Nanobody variants against Labrys nitrate reductase

The target was nitrate reductase from Labrys: MFGLFRKSSQAERDKAAAIKQMAREILGLGEETTISVSEIQCGDAACPGTETVILVMQPGVKTKAYKVLAPLVEVERAAVEQALAG

The starting nanobody, numbered sequentially and not by an antibody scheme, was: DVQLVESGGGLVQPGGSLRLSCAASGFTFSRTGMGWFRQAPGKEREFIGAITAIRGTAYYAVSEKGRFTISRDNSKNTLYLQMNSLRPEDTAVYYCAADEDGAEDEWSGEYDYWGQGTLVTVSS

Predicted complex (target, then binder):
Amino acid sequence: MFGLFRKSSQAERDKAAAIKQMAREILGLGEETTISVSEIQCGDAACPGTETVILVMQPGVKTKAYKVLAPLVEVERAAVEQALAG
Amino acid sequence: DVQLVESGGGLVQPGGSLRLSCAASGFTFSRTGMGWFRQAPGKEREFIGAITAIRGTAYYAVSEKGRFTISRDNSKNTLYLQMNSLRPEDTAVYYCAADEDGAEDEWSGEYDYWGQGTLVTVSS
């Protein structure tokens, strides 16, 4: 799979939207909170590779990141719940 | 006072390139992780990528990798975003962000300060 340099597919965009909704539900977040879900590739050989990151951005509050050690398309609700629990 | 000031935005034709700068003051830039975000009209702000303070390790959203390069010059307290092969969907306000507590030289994804943004318009 050549996921490192490809544009996001519709399936990936749909999965990202689903994860955003899960995070909003689980954390009890309102519409004013921006949630960004990204599959992240590190350019350093010391990096563990690809992971999914949920960023929660609230006005006037330090952005909070929740990391799932899996590629975006493999993320399921249980993994999101574990990441958000800490 | 912490300040982040983006510059270098403007109108560019599809296929073109731009380099954005983020001038930082009011904190120890060389110990601070930095990130780039953008917000297109009518959309939520989205992550583009980040760079660590000491080793300069760059992290990119996979959807943007290959066209954008993040770098920093600690002697000038400046963060850069090089954007190539620009497309109309890259039209957005671009923001830099700083994680003041990034002393561990790891990408945390957590940001304390934000710039006011610079507009990039990609249109023929």

Every structure and binding outcome here came from prediction, not measurement.

Were the binder to take on D101F+Y111Q, the predicted result would be a loss of binding. In CDR3, D101 had formed a salt bridge with target K62, while Y111 lay against target T63 and hydrogen-bonded to its backbone. The variant could not be placed reliably, so neither mutation could be singled out. The starting design remained the baseline.

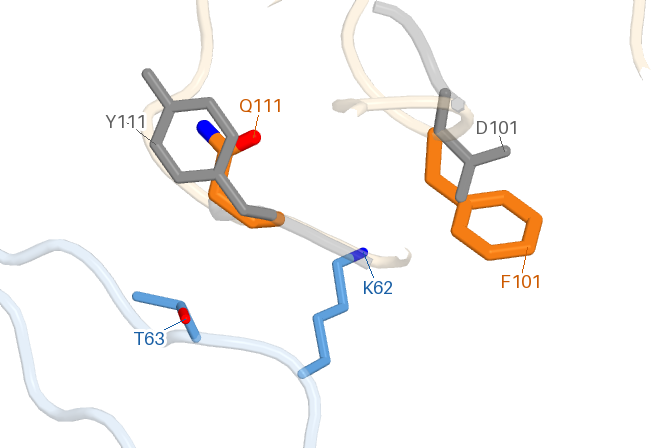
D101F+Y111Q is shown near target K62 and T63, with old side chains gray, new ones orange and target residues blue. In every panel, a dashed line is a polar contact in that particular model; the discussion ignores those that don't recur across predictions.

Against the baseline, the S108K variant tied on predicted affinity. This CDR3 serine only grazed target A65 and K67, and lysine grazed just A65, suggesting a peripheral position. The mutation was not kept.

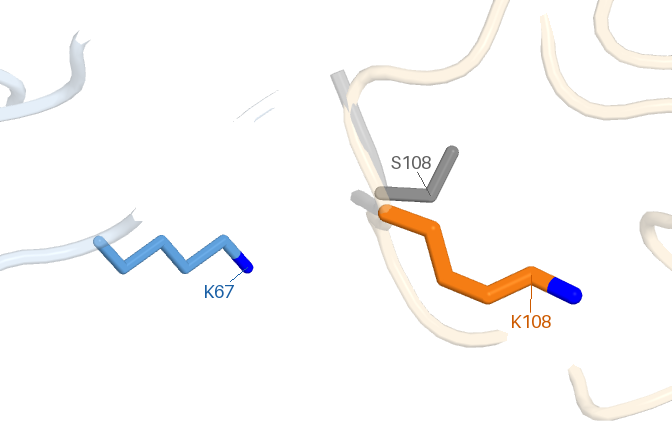
S108K is shown near target K67.

For the T57R+A58T variant, binding was expected to be stronger than the baseline's. In CDR2, T57 had rested against target D44. Arginine added a salt bridge to that aspartate and reached target C42 and C47, while T58 preserved alanine's backbone hydrogen bond with target G43. A long, positive side chain plausibly suited this acidic loop, although neither mutation was tested alone. The pair entered the baseline.

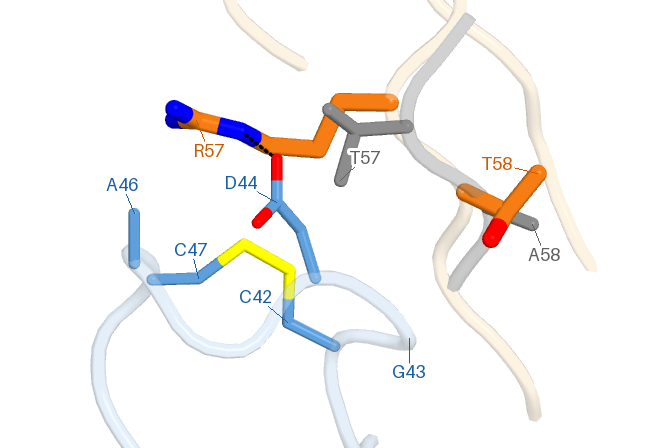
T57R+A58T is shown with target C42, G43, D44 and C47.

The computed binding verdict for Y111F was steady. Phenylalanine kept the backbone hydrogen bond with target T63 and packed against that residue, so the tyrosine hydroxyl seemed dispensable. Nearby, target K62 traded a salt bridge with binder D99 for one with binder E110. The baseline retained tyrosine.

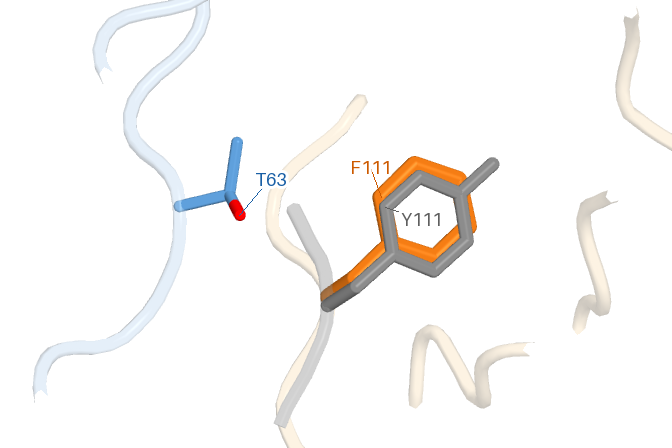
Y111F is shown beside target T63.

Carrying A103D, the binder was unchanged in predicted binding. Neither residue at this CDR3 position made lasting contact with the target, which probably left the added charge without a partner. It was not carried forward.

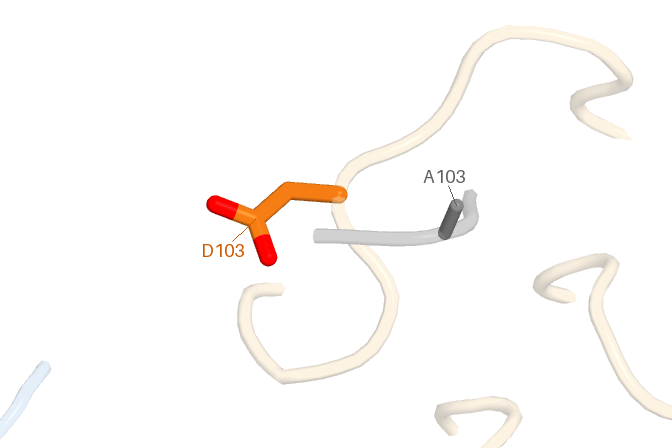
A103D is shown with the old binder laid onto the new pose and no target residue close enough to draw.

Modelled binding after Y59F+E110Q+Y111V deteriorated sharply. Binder position 59 kept target C42 but lost I40, and position 110 kept target K62 but lost T63 and K64. V111 touched target T63 without the former backbone hydrogen bond. Framework contacts with target L55 and M57 also disappeared. The damage could not be assigned to one mutation, and all three were dropped.

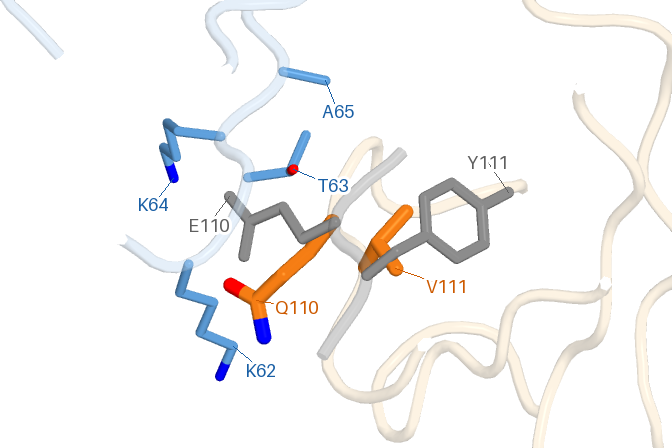
E110Q+Y111V is shown along target K62, T63, K64 and A65.

Were the binder to adopt Y59R, weaker binding would be expected. Arginine kept tyrosine's contacts with target I40 and C42 and added a salt bridge to target D44. However, binder R57 came away from target C42 and C47, and binder T58 lost its backbone bond with target G43. A second arginine may have disturbed CDR2 more than its salt bridge could repay. The baseline stood.

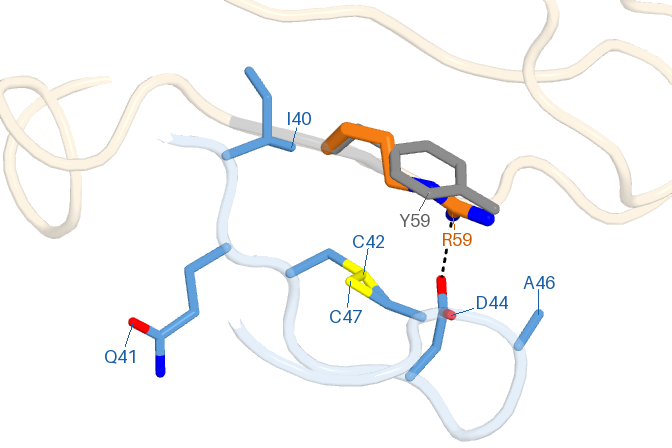
Y59R is shown with target I40, C42, D44 and C47.

Against the baseline, the W107F+S108K+Y111F variant won on predicted affinity. The smaller ring at binder position 107 still covered the hydrophobic target residues I40 and V53, and the backbone hydrogen bond to target K67 survived. Binder K108 stayed peripheral, F111 kept its backbone pairing with target T63, and binder E106 gained a salt bridge to target K67. S108K and Y111F had each been neutral, but W107F was never tested alone, so its effect could not be separated from that of the combination. All three joined the baseline.

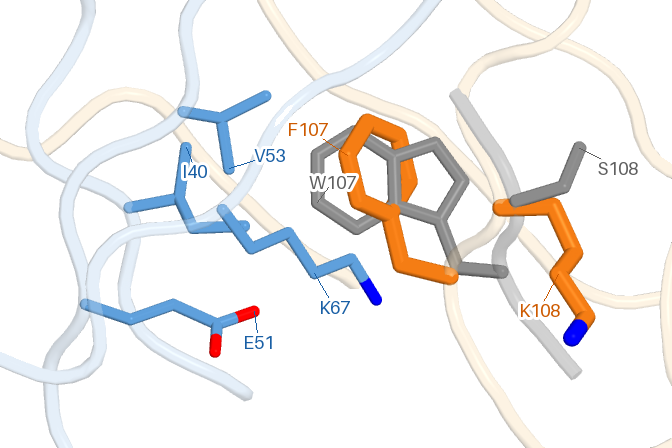
W107F+S108K is shown with target I40, E51, V53 and K67.

For the T58Q+Y59K+F107E variant, binding was expected to be far weaker than the baseline's. The replaced residues had bonded to target G43 and K67 and packed against target C42, I40 and V53. No dependable complex emerged for comparison. Exchanging two aromatic rings for charges at a largely nonpolar surface was a plausible but unproven cause. The variant was discarded.

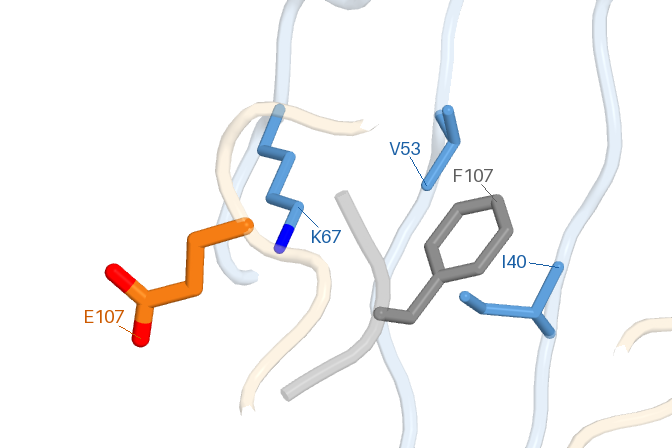
F107E is shown near target I40, V53 and K67, with the variant laid onto the earlier design's pose.

The computed verdict for Y59W+G109D was much worse binding. Tryptophan reached target I40 as well as C42. In CDR3, G109 had only brushed target L55, T63 and A65, whereas aspartate formed a backbone hydrogen bond with A65. Yet the whole binder shifted, with its F37 losing target M57 and its F47 losing target S36 and L55. The local gains apparently came at the framework's expense, and the pair was rejected.

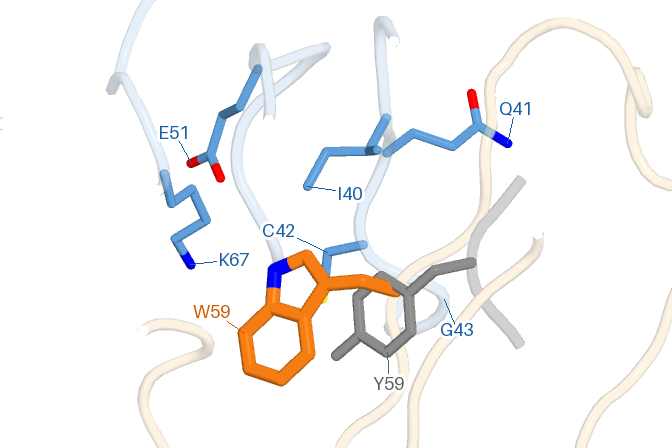
Y59W is shown with target I40, Q41, C42 and G43.

Carrying E110F, the binder was severely impaired in predicted binding. Glutamate had lain against target K62, and the variant had no trustworthy placement. A bulky, uncharged ring probably fitted poorly beside target K62 and K64, where an acid could complement the lysines. E110 stayed.

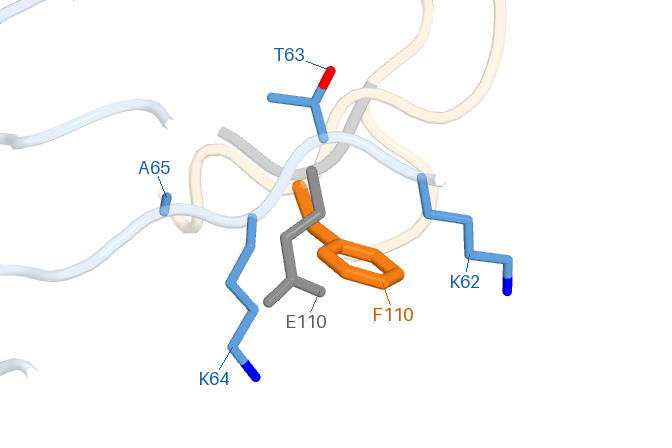
E110F is shown with target K62, T63, K64 and A65.

Modelled binding after R57T+F107Y fell steeply. Threonine gave up arginine's salt bridge with target D44 and its contact with target C47. Tyrosine kept target I40 but leaned on K67 in place of V53, perhaps because its hydroxyl was less suited to the nonpolar patch. The salt bridge from binder E106 and framework contacts with target S36 and M57 went too. Either mutation could have contributed, and neither was kept.

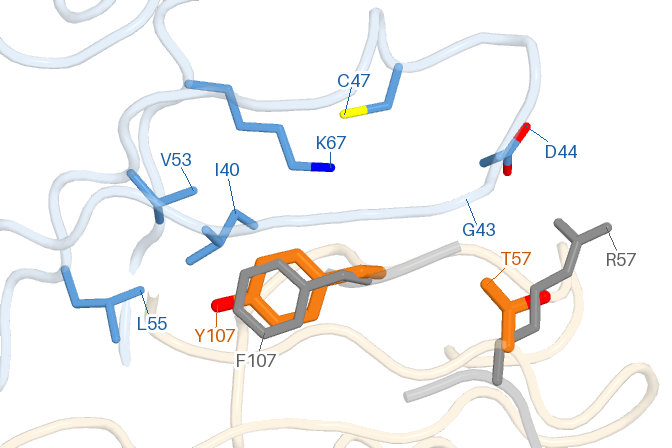
R57T+F107Y is shown with target I40, D44, C47, V53 and K67.

Were the binder to take on Y59W alone, the predicted result would be improved binding. Where tyrosine had touched only target C42, the broader indole spanned I40, Q41 and C42. Binder Y60 and K65 also gained packing against target G43 and Q41, respectively, suggesting a snugger fit along this stretch. Y59W entered the baseline. This also implicated G109D in the earlier loss, possibly because that position needed glycine's small size or flexibility.

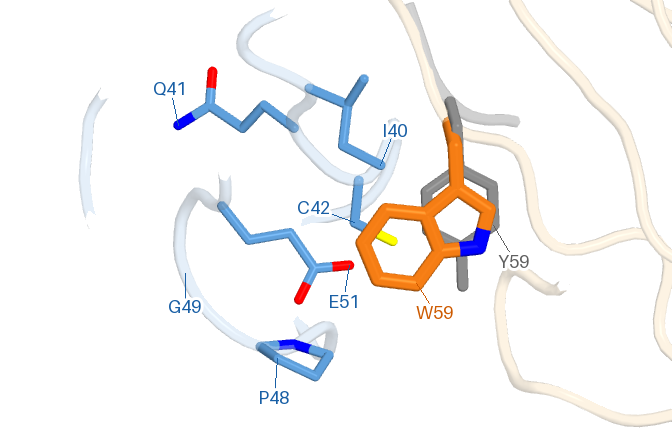
Y59W is shown with target I40, Q41, C42, P48 and E51.

Against the new baseline, the T32S variant tied on computed affinity. Neither side chain at this CDR1 position engaged the target consistently. Binder D99 and E110 gained polar contacts with target K62 and binder E44 lost target T34, with no evident net effect. T32 was retained.

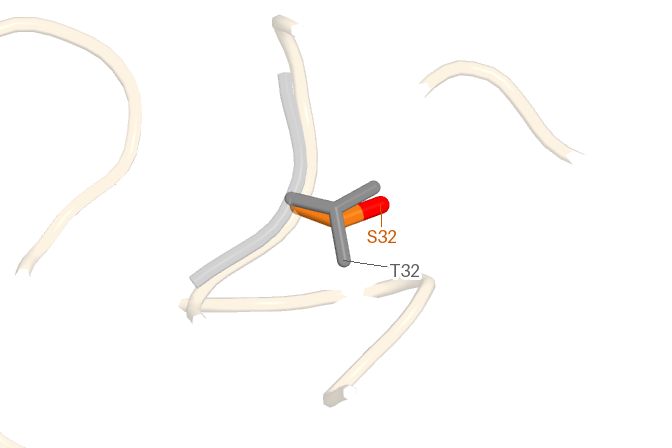
T32S is shown with no target residue close enough to draw.

For the T58P+E106I variant, binding was expected to be much weaker than the baseline's. Proline kept the backbone bond with target G43, and position 106 only skimmed target K67 before and after, so the local contacts did not explain the loss. Elsewhere, binder D101 lost its salt bridge with target K62, and framework contacts with target S36 and M57 were lost or rearranged. Both mutations were dropped.

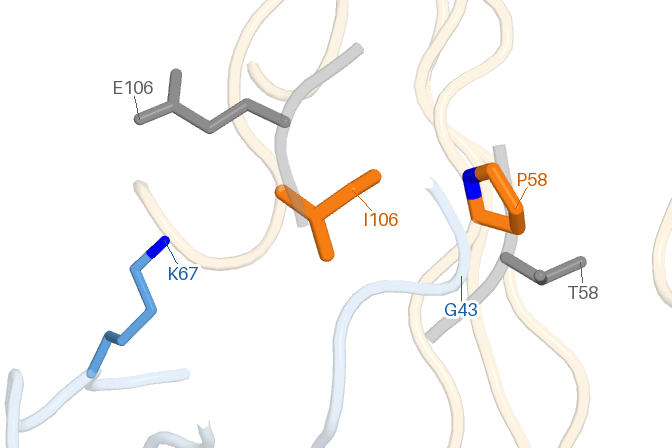
T58P+E106I is shown with target G43 and K67.

The predicted verdict for R57T+W59Y was worsened binding. Threonine made only glancing contact with target C42 and C47, where arginine had packed, and tyrosine retreated from target I40 and Q41. Binder K65 also let go of target Q41. This fitted the earlier benefit of tryptophan, though it left the share of R57T unknown. The baseline held.

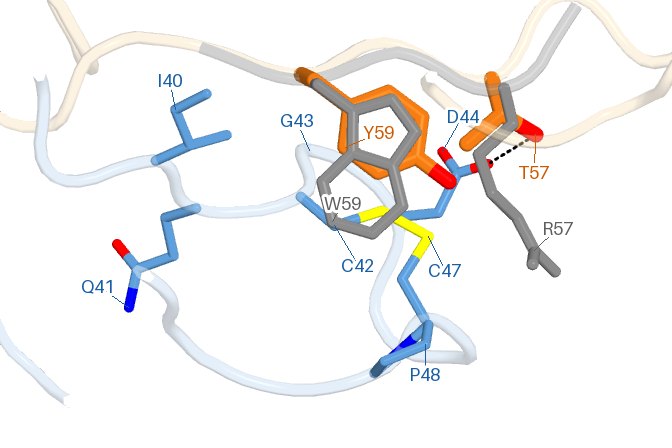
R57T+W59Y is shown with target I40, Q41, C42, D44 and C47.

Carrying R57I+W59Y+F111Y, the binder was impaired in modelled binding. Isoleucine touched target D44 instead of the two cysteines, Y59 lacked tryptophan's contact with target Q41, and Y111 kept the backbone pairing with target T63. Since the two rings at position 111 had earlier been interchangeable, the CDR2 mutations were the likelier cause. None was adopted.

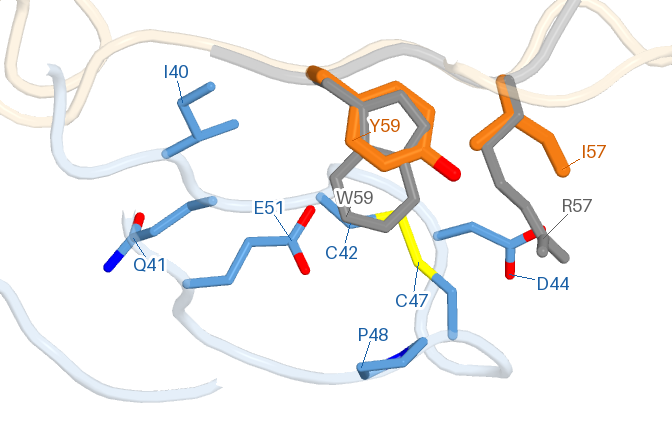
R57I+W59Y is shown with target I40, Q41, C42, D44 and C47.

Predicted binding after R57I+K108W+F111S deteriorated greatly. Isoleucine scarcely reached target C42 and C47, tryptophan remained marginal near target L55 and A65, and serine lost phenylalanine's packing and hydrogen bonds with target T63. The binder shifted, shedding polar contacts with target S36, K62 and K67. The ring at position 111 may have helped hold CDR3 in place, but its removal was not isolated. The variant was set aside.

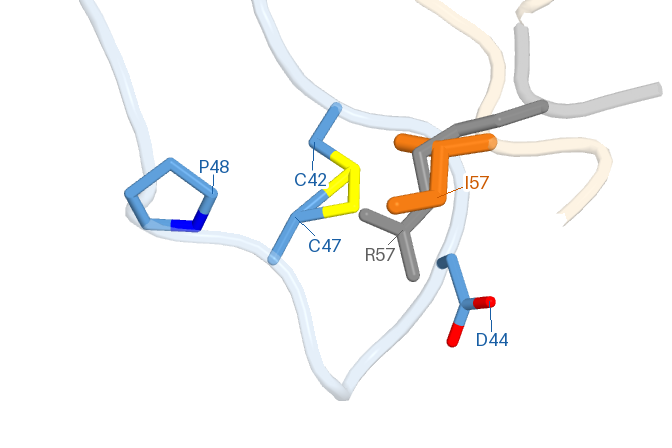
R57I is shown with target C42, D44, C47 and P48.

The best design carried T57R+A58T+Y59W+W107F+S108K+Y111F. It was predicted to bind far better than the start, with moderate confidence in the modelled interface. Its sequence was: DVQLVESGGGLVQPGGSLRLSCAASGFTFSRTGMGWFRQAPGKEREFIGAITAIRGRTWYAVSEKGRFTISRDNSKNTLYLQMNSLRPEDTAVYYCAADEDGAEDEFKGEFDYWGQGTLVTVSS

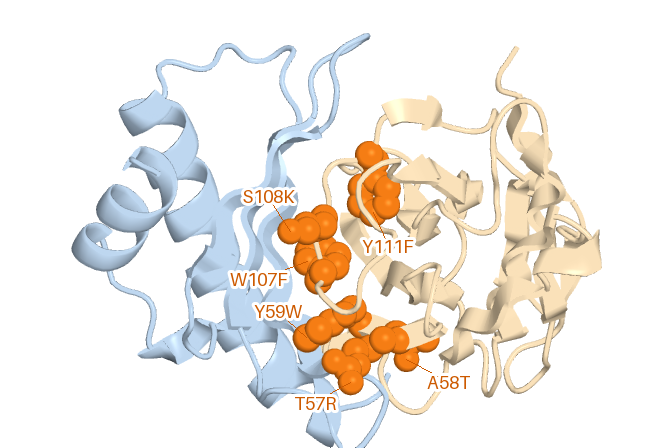
The final complex is shown with the target pale blue, the binder pale orange and side chains that differ from the start as orange spheres.

The predictions favored a binder that paired its backbone with target E39, Q41 and G43, through positions 62, 60 and 58, and covered that stretch with large side chains. Tryptophan at binder position 59 had the clearest support, while arginine there did harm despite adding a salt bridge. Binder R57 and T58 helped as a pair, with the arginine lying against target C42 and C47, although its salt bridge to target D44 was absent from the final model.

In CDR3, the predictions favored phenylalanine at 107 over target I40 and V53, glycine at 109, and phenylalanine or tyrosine at 111 against target T63. The acidic binder residues D101, E110 and D112 surrounded target K62. Binder positions 32, 103 and 108 tolerated the single mutations tried but gained nothing from them. The changes to avoid were E110F and G109D and, less certainly because they came in combinations, a charge or hydroxyl at 107 and loss of the ring at 111. Framework F37 and F47 also appeared worth protecting, since every large predicted loss that still gave a defined complex broke at least one of their contacts with target S36, L55 and M57.